Our target was an HMA domain-containing protein.

Target sequence: MKKTYKIEVDCASCALKMEDATKTVEGVKDACVNFMLQKMTVEFGDGQDDKKVMKAVLKACRKVEDDCEIEF

Starting nanobody: DVQLVESGGGLVQPGGSLRLSCAASGDTSSLALMGWYRQAPGKQRELVATILNDGDPMYADSVKGRFTISRDNAKNTVYLQMNSLRPEDTAVYYCNAFVEYSSGLLDPYWGQGTLVTVSS

Computed backbone of the complex, before any changes:
């Protein structure tokens, strides 16, 4: 299952770092973050609770930019 | 699905120029943007330039004034004109496209990469 979210990203290098960090989160099969479009797509593993996983994803993204927001 | 094919890489001397091309084929009706990323050995992949469907470009600071991105919508092809090349521009250059579906889903597609080497 893939879902796309609005994400606040300050720079293109930050978007790539957030993408890499999101791929390390348990329950995430794949991810992409696009700076210009301010959007994030997450592919969830089978049987995952997408809202629970997205809370962990937001925490991981905030390690890259501490004021990062994701609309989920 | 969208397929991306890059061309135009090669070996060039410092101060030289190259033009990269990337042709998109397949289901191209929902392309939102296309662009170029690069990755040098041992370095993180970085955005080089990107262009919206309506032709608005964006550039990394490191290439502004030297590189120009352009798009031929009739051919679904994006170009990167690289002038005043420097050794630090040496990298594999990847074409990238994002497709935005009517559902709101955004999916990326990547080319295979083309090597640019800037060296005496």
């Amino acid at each position: 299952m893939k879902k796309t979210y609005k994400i606040e990203v300050d720079c293109a290098s930050c978007a790539l770092k957030m993408e890499d960090a999101t791929k390390t989160v348990e329950g995430v099969k794949d991810a992409c973050v696009n700076f210009m479009l301010q959007k994030m797509t997450v592919e969830f593993g089978d049987g995952q609770d997408d809202k629970k996983v997205m809370k962990a994803v937001l925490k991981a993204c905030r390690k890259v930019e501490d004021d990062c927001e994701i609309e989920f | 699905d969208v397929q991306l094919v890059e061309s135009g890489g090669g070996l060039v001397q410092p101060g030289g120029s190259l033009r990269l091309s990337c042709a998109a084929s397949g289901d191209t009706s929902s392309l939102a943007l296309m662009g170029w990323y690069r990755q040098a050995p041992g370095k993180q992949r970085e955005l080089v330039a990107t262009i919206l469907n309506d032709g608005d470009p964006m550039y990394a600071d490191s290439v502004k004034g030297r590189f120009t991105i352009s798009r031929d919508n009739a051919k679904n092809t994006v170009y990167l004109q690289m002038n005043s090349l420097r050794p630090e521009d040496t990298a594999v250059y990847y074409c990238n496209a994002f497709v935005e579906y009517s559902s709101g889903l955004l999916d990326p597609y990547w080319g295979q990469g083309t090597l640019v080497t800037v060296s005496s």

All structures and binding effects here were predicted by a model, so experiments might show something different.

The first trial changed the nanobody's Phe98 to Trp and Leu105 to Phe, both in CDR3 (numbered sequentially, not by an antibody scheme). Phe98 had rested on the target's Asn34, and Leu105 on its Lys2. The variant was predicted to bind far more tightly and became the best design so far. Trp98 now also covered the target's Cys32 and Leu37, and Phe105 added Thr41. The larger rings probably buried more surface, outweighing a lost salt bridge from binder Glu100 to target Lys39.

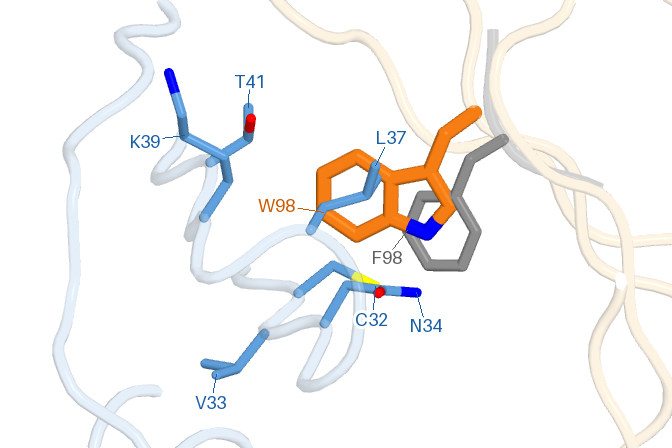
Phe98 to Trp near Cys32, Asn34 and Leu37, with the old side chain gray, the new one orange and target residues blue. Throughout, dashed lines are the polar contacts of just the one model drawn; the description keeps to bonds found in a majority of the models.

The second trial changed Met58 to Tyr and Phe105 to Glu. Met58, in CDR2, had lain against the target's Phe35 and Met36, and Phe105 against Lys2 and Thr41. Predicted affinity was much lower, so neither mutation stayed. Tyr58 kept the same partners, but Glu105 only grazed the target, and the binder's Asp107 lost its salt bridge to Lys2. A nearby lysine was apparently no guarantee that an acid could replace a ring.

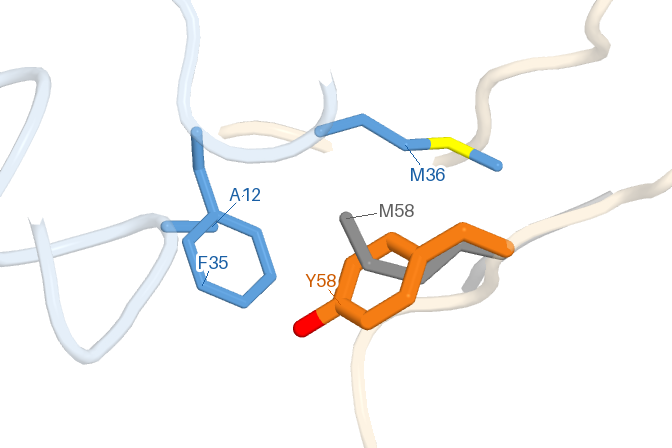
Met58 to Tyr beside the target's Phe35 and Met36.

Next came Asn96 to Arg and Phe105 to Trp. Asn96 had only brushed the target's Asn34, while Phe105 sat on Lys2 and Thr41. By the model, this variant was far less likely to bind, and we kept the previous design. No reliable binding arrangement emerged, though either larger side chain might have crowded the interface.

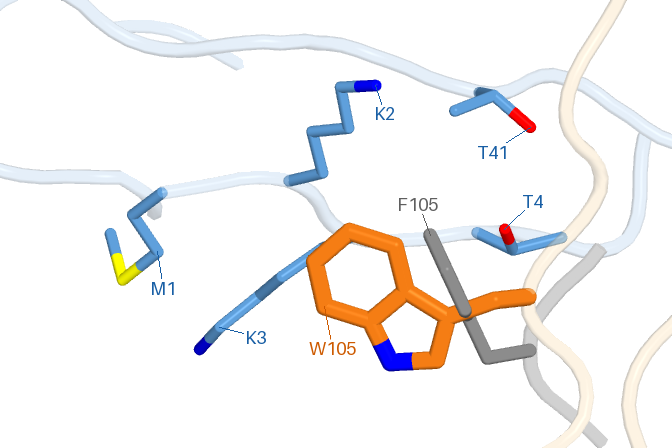
Phe105 to Trp near the target's Lys2, Thr4 and Thr41.

Trial four made Leu106 to Ile and Pro108 to Ala. Leu106 had touched the target's Thr4 and Lys39, with backbone hydrogen bonds to Thr4 and Thr41, and Pro108 had covered Cys32 and Thr41. The pair was predicted to bind much more weakly and was dropped. The backbone bonds survived, but Ile106 traded its packing on Thr4 for Leu37, and Ala108 held only Cys32. Losing proline's rigidity may have loosened the loop.

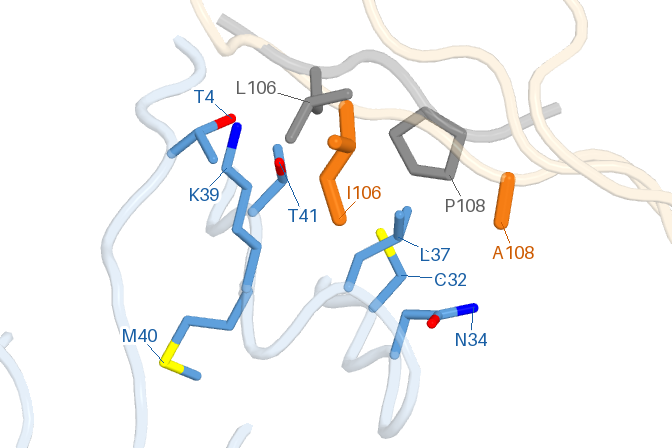
Leu106 to Ile and Pro108 to Ala near the target's Thr4, Cys32, Leu37 and Thr41.

In trial five we saw Phe105 to Leu and Leu106 to Gly, neighbours that had rested on the target's strands around Lys2, Thr4 and Thr41. Predicted affinity fell sharply, and both were discarded. The model could not place the nanobody with confidence; smaller side chains and a flexible glycine plausibly weakened the loop's grip.

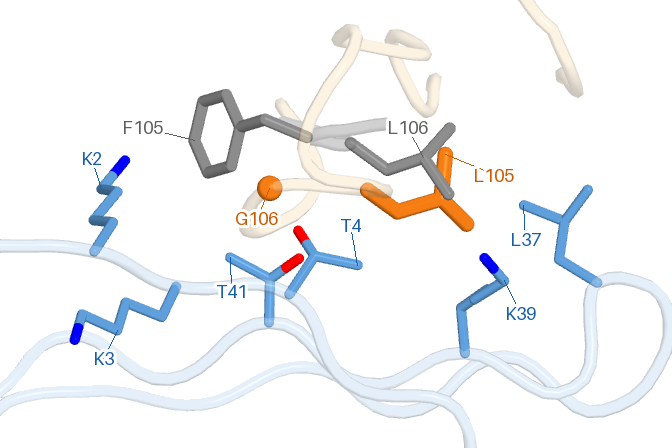
Phe105 to Leu and Leu106 to Gly, overlaid on the earlier pose, near the target's Lys2, Thr4 and Thr41.

Trial six combined Leu33 to Lys, Thr50 to Gly and Phe105 to Arg. Leu33, in CDR1, had touched the target's Met36 and Leu37, Thr50 had skimmed Met36, and Phe105 had leaned on Lys2 and Thr41. This variant was far less likely to bind, by the model, and was set aside. Its pose was uncertain, but positive charges would be expected to suit neither a hydrophobic patch nor a site beside a lysine.

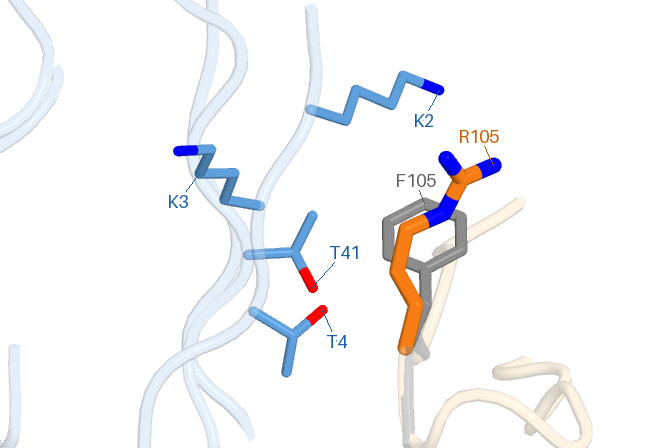
Phe105 to Arg near the target's Lys2 and Thr41.

Then came Asp56 to Thr, Ser103 to Ala and Leu106 to Tyr. Asp56 had hardly reached the target's Met36, Ser103 had no lasting contact, and Leu106 lay on Thr4 and Lys39. The variant was predicted to bind more weakly and was not kept. Tyr106 retained the backbone hydrogen bonds but shifted from Thr4 toward Leu37, while the binder's Phe105 came off Lys2 and Thr41. The bulkier residue may have displaced its neighbour.

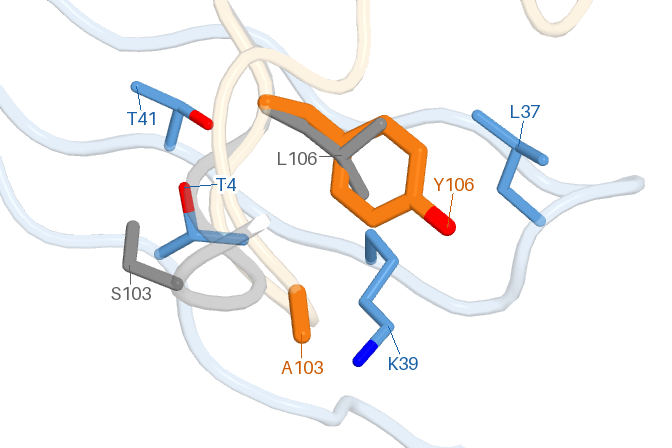
Leu106 to Tyr and Ser103 to Ala, with the target's Thr4, Leu37, Lys39 and Thr41.

Trial eight introduced Leu52 to Tyr, Trp98 to Tyr and Gly104 to His. Leu52 had sat on the target's Met36, Trp98 had spanned Cys32, Asn34 and Leu37, and Gly104 had just reached Thr4. Predicted affinity was far lower, leaving the best design so far unchanged. Without a dependable pose, we could not tell which mutation was responsible.

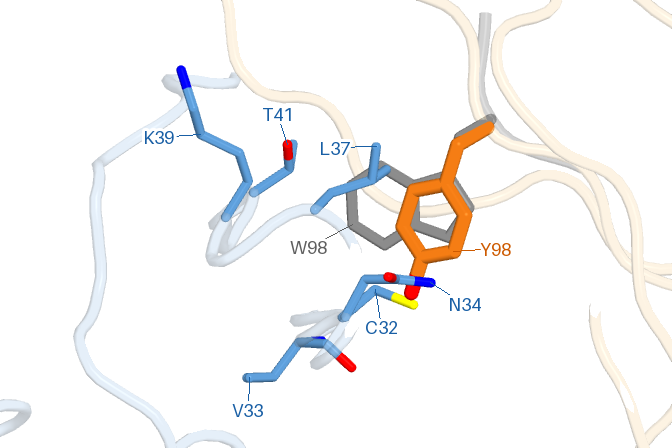
Trp98 to Tyr, overlaid on the earlier pose, near the target's Cys32, Asn34 and Leu37.

The ninth trial paired Phe105 to Tyr with Pro108 to Asn. Both old residues had touched the target's Thr41, with Phe105 also on Lys2 and Pro108 on Cys32. The model rated binding much less likely, and the pair was abandoned. Again it found no convincing pose. The added polarity or the missing proline could have been the cause.

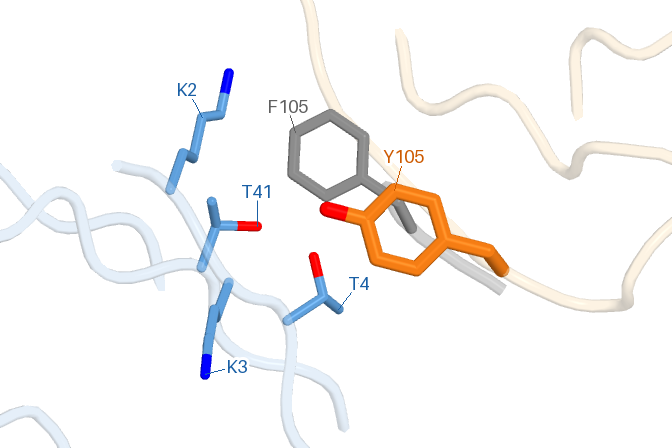
Phe105 to Tyr near the target's Lys2 and Thr41.

Trial ten brought Leu33 to Val, Met58 to Tyr and Trp98 to Tyr. Together the old residues had covered the target's Cys32 and the stretch from Asn34 to Leu37. The variant was predicted to bind far more weakly, so we kept none of these. Tyr58 held its contacts, but Val33 lost Met36 and Tyr98 lost Leu37, suggesting that the smaller side chains fell short. The binder's framework also lost bonds from Gln44 and Arg45 to the target's helical Asp20 and Glu19.

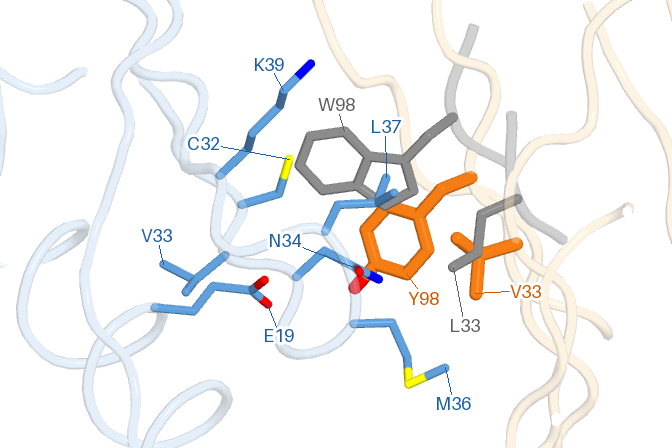
Trp98 to Tyr and Leu33 to Val near the target's Cys32, Asn34, Met36 and Leu37.

Next were Leu31 to Ile and Ser103 to Ala, at positions with no consistent hold on the target. Predicted affinity dropped steeply, and neither was retained. No trustworthy pose emerged, and the contacts offered no explanation.

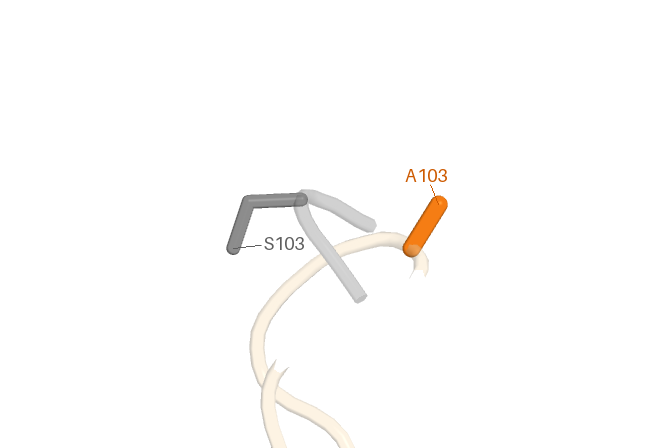
Ser103 to Ala, overlaid on the earlier pose, with no target residue close enough to draw.

Trial twelve changed Asp54 to Gly and Asp107 to Trp. Asp54 had made no steady contact, while Asp107 had formed a salt bridge with the target's Lys2. This variant was predicted to bind more tightly and became the best design so far. Gly54 stayed clear, but Trp107 spread across the target's Lys2, Thr41, Val42 and Glu43. That broad packing probably outweighed losing both the exposed salt bridge and Leu106's backbone bond to Thr41, although the two mutations were never separated.

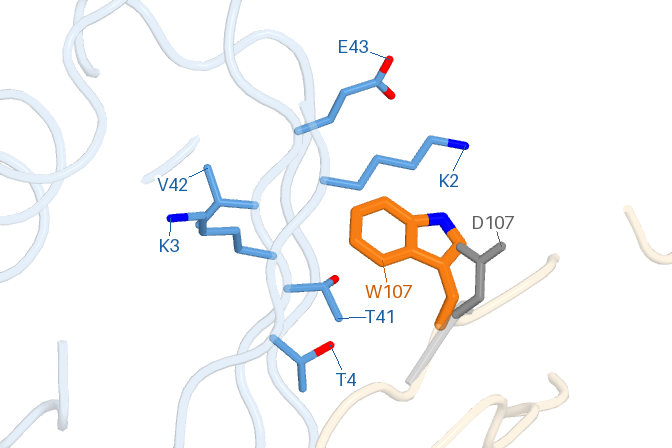
Asp107 to Trp against the target's Lys2, Thr41, Val42 and Glu43.

On that design came Leu33 to Ile and Phe105 to Gln, where the old residues had touched the target's Leu37 and Lys2, respectively. Binding was much less likely, by the model, and both were rejected. Ile33 reached Met36 as well as Leu37, but Gln105 made no stable contact and the binder's Trp107 slipped off Glu43. Losing the ring at 105 seemed the likelier cost.

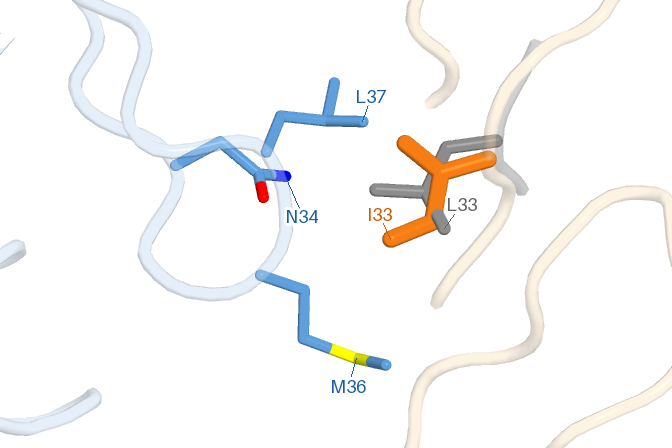
Leu33 to Ile near the target's Met36 and Leu37.

Trial fourteen made Leu52 to Met, Met58 to Leu and Gly104 to Asp. Leu52 had rested on the target's Met36, Met58 on Phe35 and Met36, and Gly104 had grazed Thr4 and Lys39. Predicted affinity was higher, making this the best design so far. Met52 and Leu58 kept the same partners, and Asp104 only brushed Thr4. The contacts did not explain the gain, though a snugger hydrophobic fit was possible.

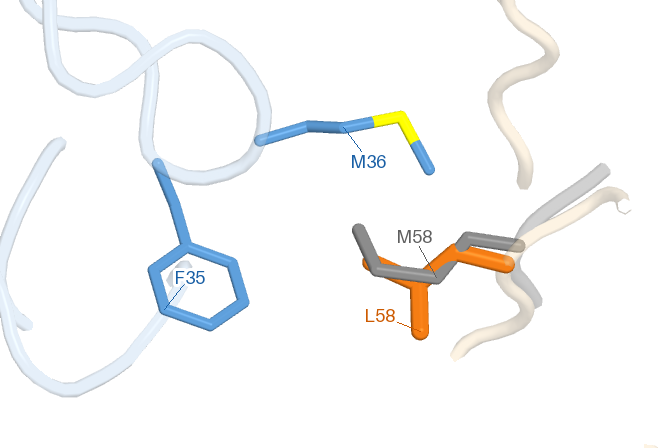
Met58 to Leu beside the target's Phe35 and Met36.

Then came Asn96 to Thr and Ser103 to Gly, at residues that had lightly touched the target's Asn34 and Lys39, respectively. The variant was predicted to bind much more weakly and was not carried forward. Both contacts faded, and the binder's Thr50 came off Met36. Such small losses hardly explained the drop, so these positions may have helped shape CDR3.

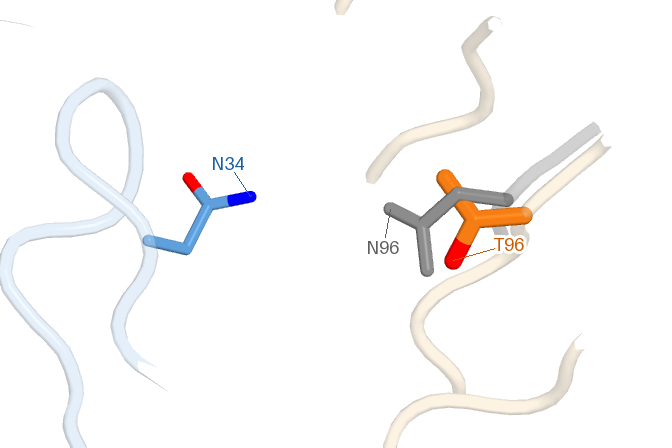
Asn96 to Thr near the target's Asn34.

Trial sixteen combined Leu33 to His, Asp56 to Tyr and Pro108 to Ile. Leu33 had covered the target's Met36 and Leu37, Asp56 had skimmed Met36, and Pro108 had sat on Cys32 and Thr41. Predicted affinity was far lower, and all were dropped. His33 exchanged its packing for a hydrogen bond to Asn34, Tyr56 found no partner, and Ile108 kept only Cys32. The new bond probably could not repay the lost nonpolar contact.

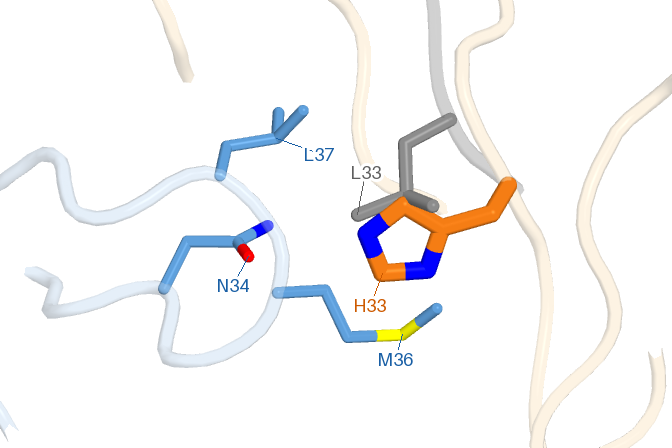
Leu33 to His near the target's Asn34, Met36 and Leu37.

The overall best design therefore came from trial fourteen. It carried Met52, Gly54, Leu58, Trp98, Asp104, Phe105 and Trp107, had a confidently modelled interface, and was predicted to bind far more tightly than the start.

Final nanobody: DVQLVESGGGLVQPGGSLRLSCAASGDTSSLALMGWYRQAPGKQRELVATIMNGGDPLYADSVKGRFTISRDNAKNTVYLQMNSLRPEDTAVYYCNAWVEYSSDFLWPYWGQGTLVTVSS

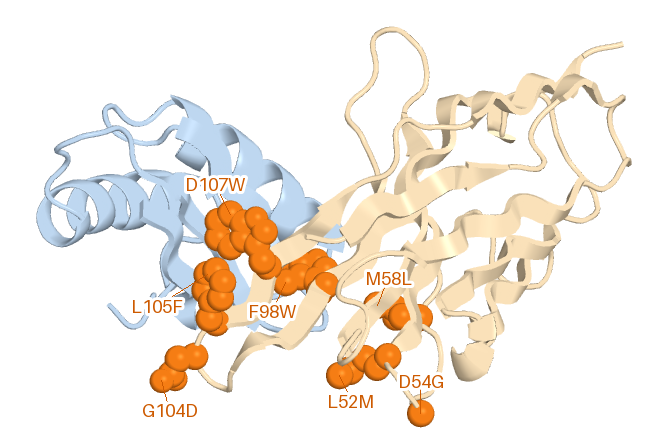
The final complex, with the target pale blue, the binder pale orange and the mutated side chains as orange spheres.

So what did this target want? Bearing in mind that every mutation came with others, the predictions favored large rings across its strands: Trp98 over Cys32, Asn34 and Leu37, Phe105 on Lys2, and Trp107 from Lys2 to Glu43. Leu106, with its backbone bond to Thr4, and Pro108, on Cys32 and Thr41, completed that surface.

Around the target's loop of Phe35, Met36 and Leu37, they favored hydrophobic, nonaromatic side chains, namely Leu33, Met52 and Leu58. The framework held the helix, with Leu47 and Tyr37 on the target's Ala12 and Leu16, and Gln44 and Arg45 bonded to Asp20 and Glu19.

The predictions disfavored variants with polar or charged residues at 33 or 105, a smaller ring at 98, or replacements for Asn96, Ser103, Leu106 or Pro108. Overall, they favored broad, close packing, even at the price of a salt bridge.